A binder for this site on a putative AraC family transcriptional regulator from Mycobacteriales must cover a largely helical surface where nonpolar side chains lie among charged and polar ones. Burying the former is favorable, whereas the latter need partners to replace the water they lose.

The target sequence is: MGISSFHKQFRAVTAMSPIQYQKRIRLQEARLQLFKRPHDIAAVSHSVGYSSASQFSREYRREFGVAPSADALRMRQEGQATA

The starting antibody Fv is: VH: QVQLQQSDAELVKPGASVKISCKASGYLVYLIGLHWVKQKPEQGLEWIGYIKLKNGKKKYNEKFKGKATLTADKSSSTAYMQLNSLTSEDSAVYFCKMLPYDYWGQGTTLTVSS VL: DIVMTQSQKFMSTSLGNRVSVTCKASQNIGTRLAWFQQKPGQSPKTLIYSASVRASGVPDRFTGSGSGTDFTLTINNVQSEDLAEYFCQQARRAPLTFGGGTKLEIK

Structure prediction before any mutation:
């Protein structure tokens, strides 16, 4: 099976390319890590493979519709409100 | 890709109990919490409580202690709310809500009919 | 409990107008306030959190302002799809109480 046929089959099942799928998994893992460590955005971005904070923020915002810093603030505030 | 799917509408008699489910789809087993909200027709919204899927930690609005019991099944990514000793005052739409994604379930209509 | 009051239950306006929905907290909640939109037969949708931060996909014409006890949701250039009920909710302390709602009608 050629690379083109694999990508077509992968997209038919997942509705995205393999590279897009890998990015989504990485960003979902980053968001989960941010829930655990909402004060530690830089460490979270590094732990999932980003070397550029600006690239992380752009891709995170594109995926989740909110900047990592704003998301982390909300996570901290909810923890306080329900503590 | 993130969805909260609630169980179907229920029609029940006074005095019965009901268990409403809220299933999180995808990779979201690790989310901080699911909140439950009650809405009666032409009434406001009331916060019932929350539960964390990961560890079962929960907190209730005092108004709903004894009425509602929140549980979670981590392996199925599902939260449950049991409502006991049902009366007509419990007839409402019940929503589950997830943070930080700002997702709401579709709502579960409960009708308690004498 | 922190009581959230929306003094206007109903508001009417025309397309293109600016409308302000108000919400008052019984105690200082800082900026820990969210605004929700609910259209008939639908689940609520988050518009604003932390008093002024727009949620994903919310148009720029929705703005939130205020801190402490007095909060405002402003809708500029009202569109027909803005026909809905609007609720505030405090996120300062459990129970996380809601305002009574303001129903926006478009003439």
């Amino acid at each position: 099976m050629g690379i083109s046929s694999f990508h077509k089959q992968f997209r038919a099942v997942t509705a995205m390319s393999p590279i897009q799928y890998q990015k989504r998994i990485r960003l979902q893992e980053a968001r989960l890590q941010l829930f655990k460590r909402p004060h530690d955005i830089a460490a979270v971005s590094h732990s999932v493979g980003y070397s550029s904070a600006s690239q992380f923020s752009r891709e995170y915002r594109r995926e989740f519709g909110v900047a990592p810093s704003a998301d982390a603030l909300r996570m901290r505030q909810e923890g306080q409100a329900t503590a | 890709q993130v969805q909260l799917q609630q169980s179907d509408a229920e029609l029940v008699k006074p005095g019965a109990s009901v268990k409403i489910s809220c299933k999180a789809s995808g990779y979201l087993v690790y989310l901080i919490g699911l909140h439950w909200v009650k809405q009666k027709p032409e009434q406001g919204l009331e916060w019932i409580g929350y539960i964390k899927l990961k560890n079962g930690k929960k907190k209730y609005n005092e108004k709903f202690k004894g009425k509602a019991t929140l549980t979670a099944d981590k392996s199925s990514s599902t939260a449950y709310m049991q409502l006991n000793s049902l009366t007509s005052e419990d007839s409402a739409v019940y929503f589950c809500k997830m943070l930080p994604y700002d997702y709401w379930g579709q709502g579960t209509t409960l009708t308690v009919s004498s | 409990d922190i009581v959230m009051t929306q003094s206007q239950k109903f508001m009417s306006t025309s397309l293109g107008n600016r409308v302000s929905v108000t919400c008052k907290a019984s105690q200082n909640i800082g900026t820990r306030l969210a605004w929700f939109q609910q259209k008939p037969g639908q689940s609520p949708k988050t518009l604003i959190y932390s008093a002024s931060v727009r949620a994903s996909g919310v148009p720029d014409r929705f703005t939130g302002s205020g801190s402490g006890t007095d909060f405002t949701l402003t809708i500029n250039n009202v569109q027909s799809e803005d026909l809905a009920e609007y609720f505030c909710q405090q996120a300062r302390r459990a129970p996380l109480t809601f305002g009574g709602g303001t129903k926006l009608e478009i003439k």

All structures and outcomes described here are computed predictions, and none has been measured. Binder residues carry H: or L: for the heavy or light chain, target residues have no prefix, and numbering is sequential along each chain. Each round mutates the baseline, the best design so far.

## Round 1: H:P100S

In CDR-H3, H:P100 rests against target R31 and M75. With H:P100S, the binder is predicted to bind about as before, and the baseline stays. The serine hydrogen bonds to E78 and, through its backbone, to R74. However, the H:H35 hydrogen bond to E78 and the H:D102 salt bridge with R74 disappear, so gains and losses may cancel.

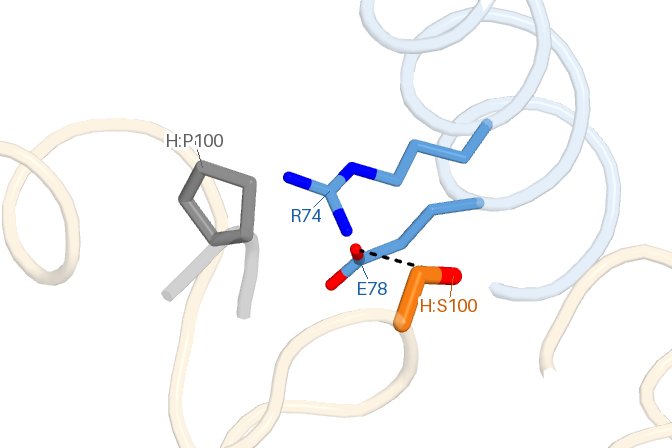
H:P100S beside target R74 and E78, with the old binder laid onto the new pose; the old side chain is gray, the new one orange and target residues blue. These views use one predicted model apiece and draw its polar contacts as dashes; a bond that most other predictions lack is treated as absent in the text.

## Round 2: H:K59Y/L:S50L

H:K59 touches T82 and hydrogen bonds to the A83 backbone, while L:S50 hydrogen bonds to Q77. Bearing H:K59Y/L:S50L, the binder is expected to bind less strongly. No reliable pose emerges. Leucine cannot reproduce the serine's side-chain hydrogen bonding, but the replacement of lysine could equally be responsible.

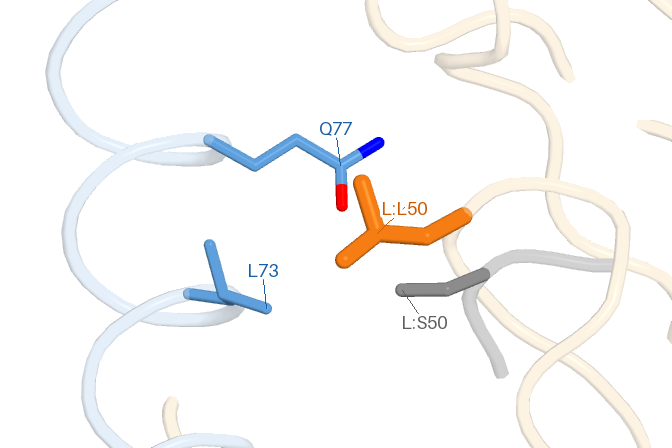
L:S50L with target L73 and Q77.

## Round 3: H:H35K/H:Y50K

Consider H:H35K/H:Y50K, which replaces a histidine hydrogen bonded to E78 and a tyrosine that lies against T82 and bonds to its backbone. Relative to the baseline, predicted affinity is lowered, and the binder's placement is uncertain. Lysine might seem a natural partner for E78, but partly burying added charges may cost more than any pairing returns.

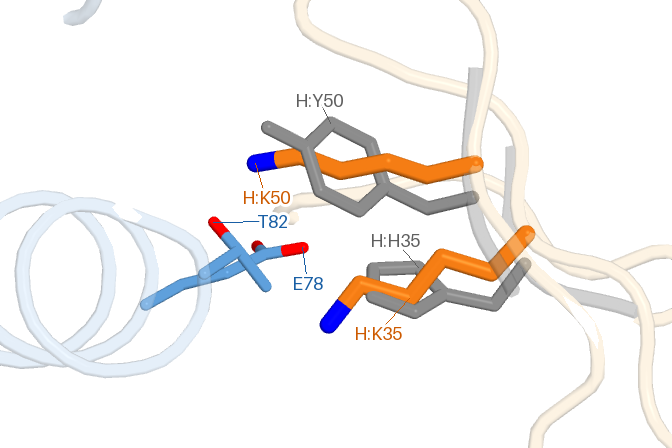
H:H35K/H:Y50K laid onto the baseline pose, with target E78 and T82.

## Round 4: H:P100E/L:R32D

H:P100E/L:R32D puts acids in place of the proline against target R31 and M75 and the CDR-L1 arginine that touches Q77 and hydrogen bonds to Q80. The predicted direction of binding is downward. Without a dependable pose the cause is open: glutamate may be repelled by nearby D71 and E78, and aspartate lacks the arginine's reach.

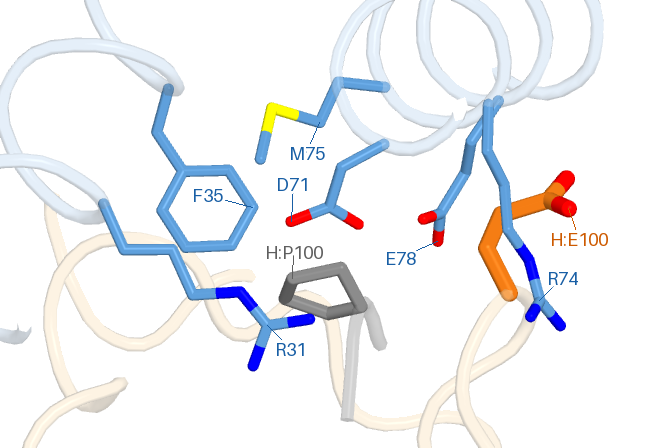
H:P100E laid onto the baseline pose, with target R31, F35, D71, R74, M75 and E78.

## Round 5: H:Y50N/L:R93Y

H:Y50 engages T82, whereas L:R93 only grazes A81. According to the prediction, the H:Y50N/L:R93Y variant binds much like the baseline, which is retained. Its geometry is too uncertain to explain why, although the result hints that the ring at H:50 is dispensable.

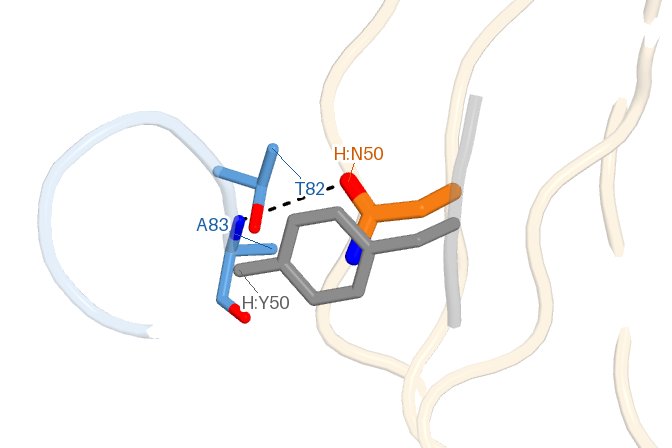
H:Y50N with target T82 and A83.

## Round 6: H:Y30T/H:D102N

H:Y30 in CDR-H1 leans on target L32, and H:D102 forms the salt bridge with R74. Grafting H:Y30T/H:D102N onto the baseline loosens its modelled grip. New contacts cannot be assigned with confidence. Asparagine keeps the shape of aspartate without its charge, making loss of the salt bridge a plausible cause, though the threonine may contribute.

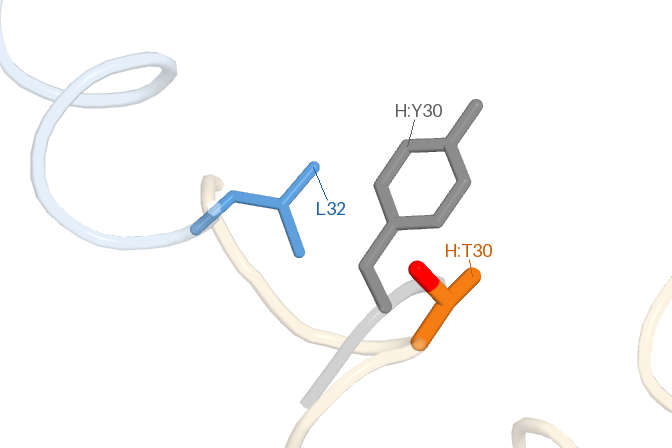
H:Y30T laid onto the baseline pose, with target L32.

## Round 7: H:Y101F

H:Y101F removes the hydroxyl from a CDR-H3 ring lying against target R31. The binder is predicted to bind as before, and the mutation is not adopted. Phenylalanine touches M75 as well as R31, while H:L28 and H:L31 take over target L32 from H:Y30. Loss of the H:H35 bond to E78 may offset the added nonpolar contact.

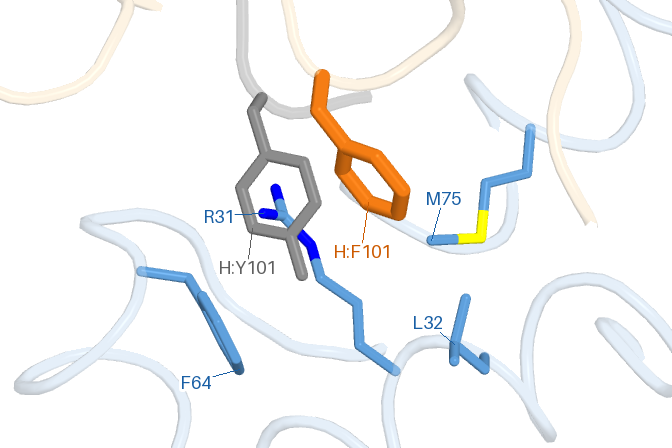
H:Y101F with target R31, L32, F64 and M75.

## Round 8: H:P100W/L:A94W

H:P100 sits against R31 and M75, and L:A94 shares a backbone hydrogen bond with A81. Bearing H:P100W/L:A94W, the binder is computed to bind less strongly. It finds no well-defined pose, perhaps because one or both positions lack room for an indole ring.

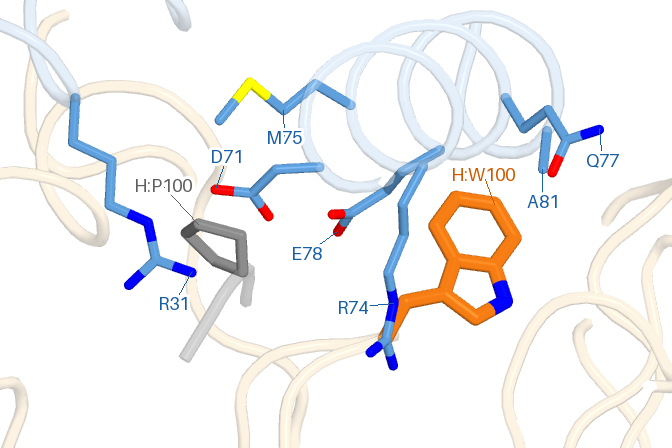
H:P100W laid onto the baseline pose, with target R31, D71, R74, M75, Q77, E78 and A81.

## Round 9: H:K59Q/L:Y49D

Consider H:K59Q/L:Y49D, which alters the lysine contacting T82 and A83 and a framework tyrosine resting on R74. Predicted affinity falls below that of the baseline, with no trustworthy structure. Aspartate complements arginine in charge but may be too short to replace the ring's broad contact; the glutamine's share is unknown.

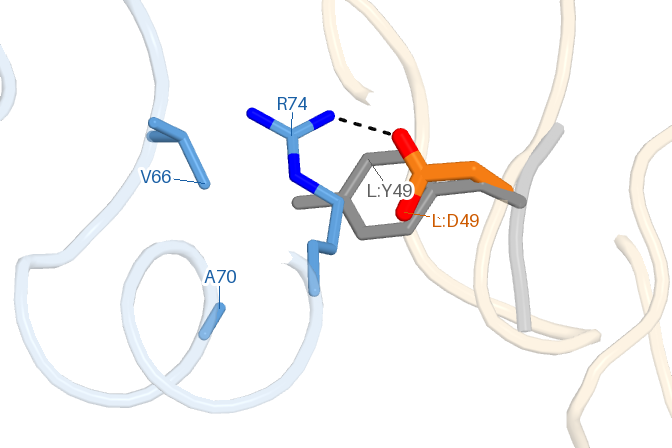
L:Y49D with target V66, A70 and R74.

## Round 10: L:S50D/L:R93K

L:S50D/L:R93K changes the serine bonded to Q77 and the arginine at the edge of A81. Computed binding moves downward, and the pose is unresolved. Since the lysine is a conservative change at a marginal contact, suspicion falls on the carboxylate placed near nonpolar target L73, but neither mutation is tested alone.

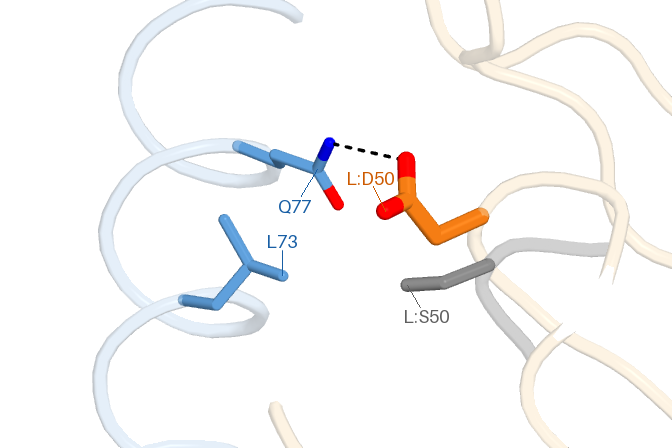
L:S50D with target L73 and Q77.

## Round 11: H:Y30F/H:D102Y

H:Y30 contacts target L32, and H:D102 pairs with R74. According to the prediction, the H:Y30F/H:D102Y variant binds worse than the baseline. Its contacts are uncertain, but H:30 keeps an aromatic ring here, so the loss of the acid, shared with round 6, is the likelier explanation.

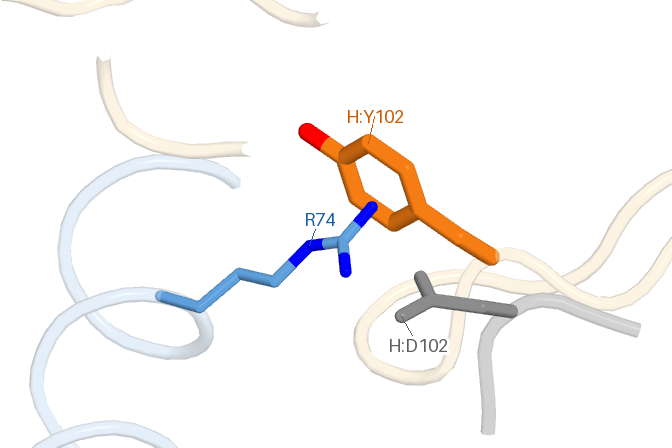
H:D102Y laid onto the baseline pose, with target R74.

## Round 12: H:Y30L/L:Y49W

The tyrosines H:Y30 and L:Y49 lie against target L32 and R74, respectively. Grafting H:Y30L/L:Y49W onto the baseline leaves its predicted grip about the same, and neither mutation is kept. Tryptophan covers A70 as well as R74, suggesting that another aromatic ring can serve. H:L30 makes no persistent contact, but H:L28 and H:L31 meet target L32 and may compensate.

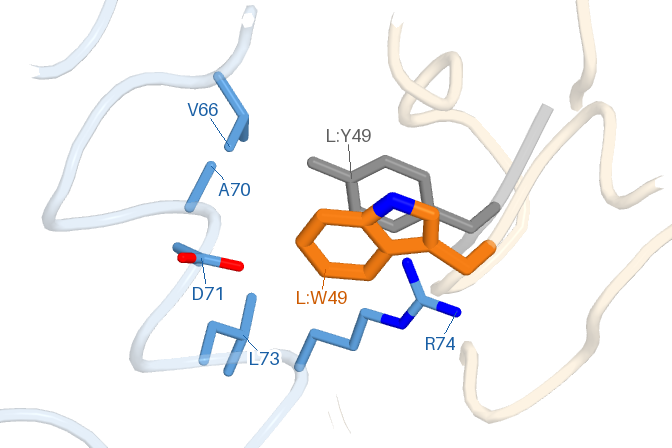
L:Y49W with target V66, A70, D71, L73 and R74.

## Round 13: H:Y101F/L:V53I

H:Y101 touches target R31, while L:V53 in CDR-L2 has no stable partner on the target. With H:Y101F/L:V53I, the binder is predicted to bind more readily, and it becomes the baseline.

Phenylalanine now meets R31, F35 and M75, and the larger isoleucine reaches A70. H:Y27 gains a hydrogen bond to R31 and, together with H:L31, replaces H:Y30 against target L32. Because H:Y101F alone is neutral, the gain appears to need the isoleucine, acting by itself or with the ring to bury more nonpolar surface.

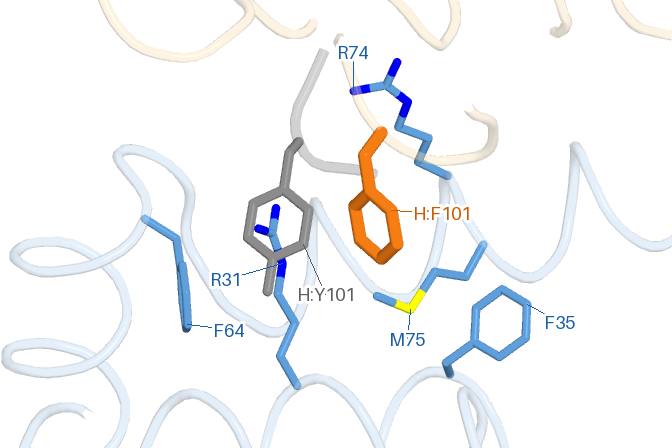
H:Y101F with target R31, F35, F64, R74 and M75.

## Round 14: H:Y50D

H:Y50 in CDR-H2 still lies against T82 and bonds to its backbone. Bearing H:Y50D, the binder has essentially unchanged predicted strength, so tyrosine stays. Aspartate touches T82 without the hydrogen bond, while H:K52 now bonds to T82 and H:K59 settles against it. These neighbors probably make up the difference.

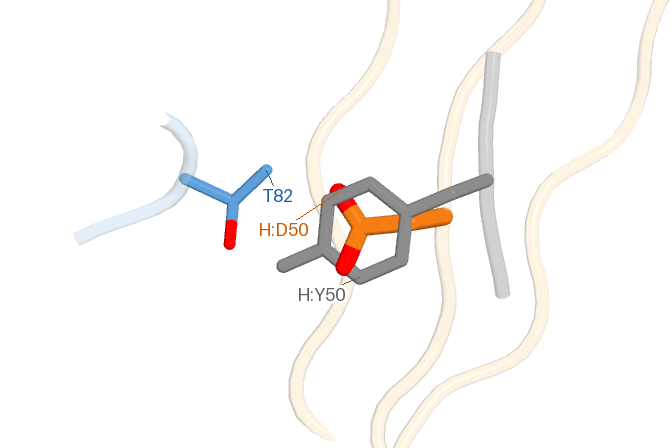
H:Y50D with target T82.

## Round 15: H:Y30N/H:P100S

Consider H:Y30N/H:P100S. In the current baseline H:Y30 has no lasting target contact, while H:P100 touches F35, R74, M75 and E78 and bonds to R74 through its backbone. Predicted affinity is raised, and both mutations are carried forward.

Asparagine likewise stays unengaged. Serine keeps the bond to R74 and bonds to E78 through both backbone and side chain, which proline, lacking an amide hydrogen and a hydroxyl, cannot do. L:Y49 also reaches V66, and a close approach between the like charges of H:K97 and R74 is relieved. The contacts point to the serine, but it is neutral in round 1, so any benefit may depend on H:Y30N or the round 13 mutations.

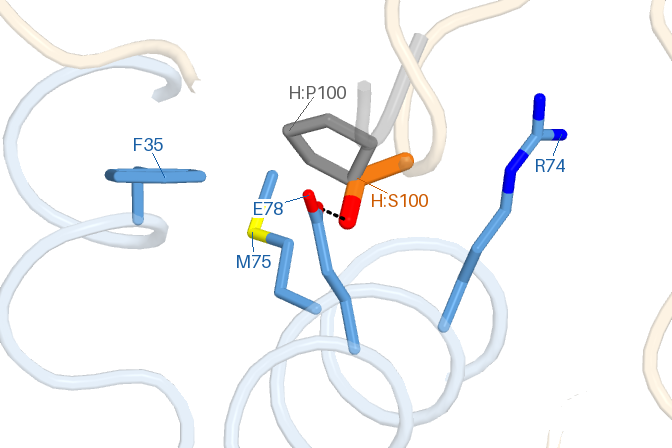
H:P100S with target F35, R74, M75 and E78.

## Round 16: H:F101N/L:L96Y

H:F101N/L:L96Y replaces the ring against R31, F35 and M75, along with a CDR-L3 leucine that just brushes A81. Predicted binding moves sharply downward, and the pair is discarded. No credible pose remains. A small polar amide is probably a poor substitute on this nonpolar patch, although crowding by the new tyrosine cannot be excluded.

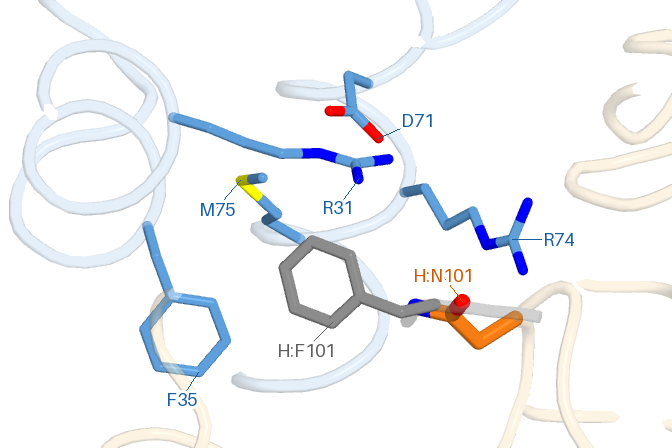
H:F101N laid onto the baseline pose, with target R31, F35, D71, R74 and M75.

## Round 17: L:A91I

L:A91 in CDR-L3 makes only glancing contact with Q77 and A81. According to the prediction, the L:A91I variant binds better than the baseline and replaces it. Isoleucine touches those residues just as lightly, so its own contacts do not explain the gain. H:S100 now lies against R74 and bonds to its backbone, suggesting that the added bulk helps to position CDR-H3.

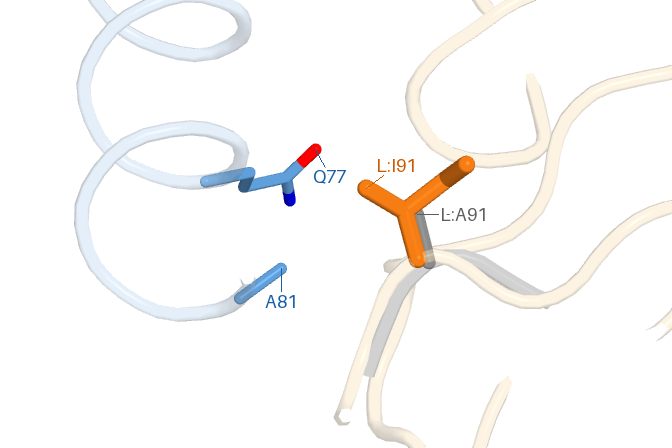
L:A91I with target Q77 and A81.

## What the target asks of a binder

The best design carries H:Y30N/H:P100S/H:Y101F/L:V53I/L:A91I. It is predicted to bind far better than the starting Fv, with moderate confidence in the modelled interface.

Its sequence is: VH: QVQLQQSDAELVKPGASVKISCKASGYLVNLIGLHWVKQKPEQGLEWIGYIKLKNGKKKYNEKFKGKATLTADKSSSTAYMQLNSLTSEDSAVYFCKMLSFDYWGQGTTLTVSS VL: DIVMTQSQKFMSTSLGNRVSVTCKASQNIGTRLAWFQQKPGQSPKTLIYSASIRASGVPDRFTGSGSGTDFTLTINNVQSEDLAEYFCQQIRRAPLTFGGGTKLEIK

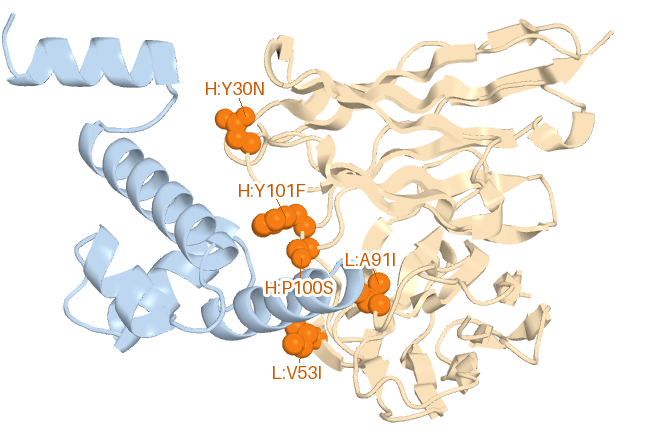
The final complex, with the target pale blue, the binder pale orange and side chains that differ from the start as orange spheres.

The predictions favor an interface centered on CDR-H3: a small hydrogen-bonding residue at H:100 for R74 and E78, an aromatic ring at H:101 for R31, F35 and M75, and an acid at H:102 for R74. Beside it, H:Y27 and H:L31 cover the helix around target L32. On the light chain, they favor an aromatic at L:49 against R74, the polar L:R32 and L:S50 facing Q80 and Q77, and modest nonpolar enlargement at L:53 and L:91. H:30 and H:50 tolerate several kinds of side chain.

The changes to avoid are inferred from paired mutations and are therefore less certain. They include removing the acid at H:102 or the ring at H:101, placing glutamate or tryptophan at H:100, adding acids at L:32, L:49 or L:50, introducing lysines at H:35 and H:50 together, and replacing H:K59. Overall, the predictions favor small refinements of fit that cover the nonpolar patches while keeping R74 and E78 supplied with polar partners.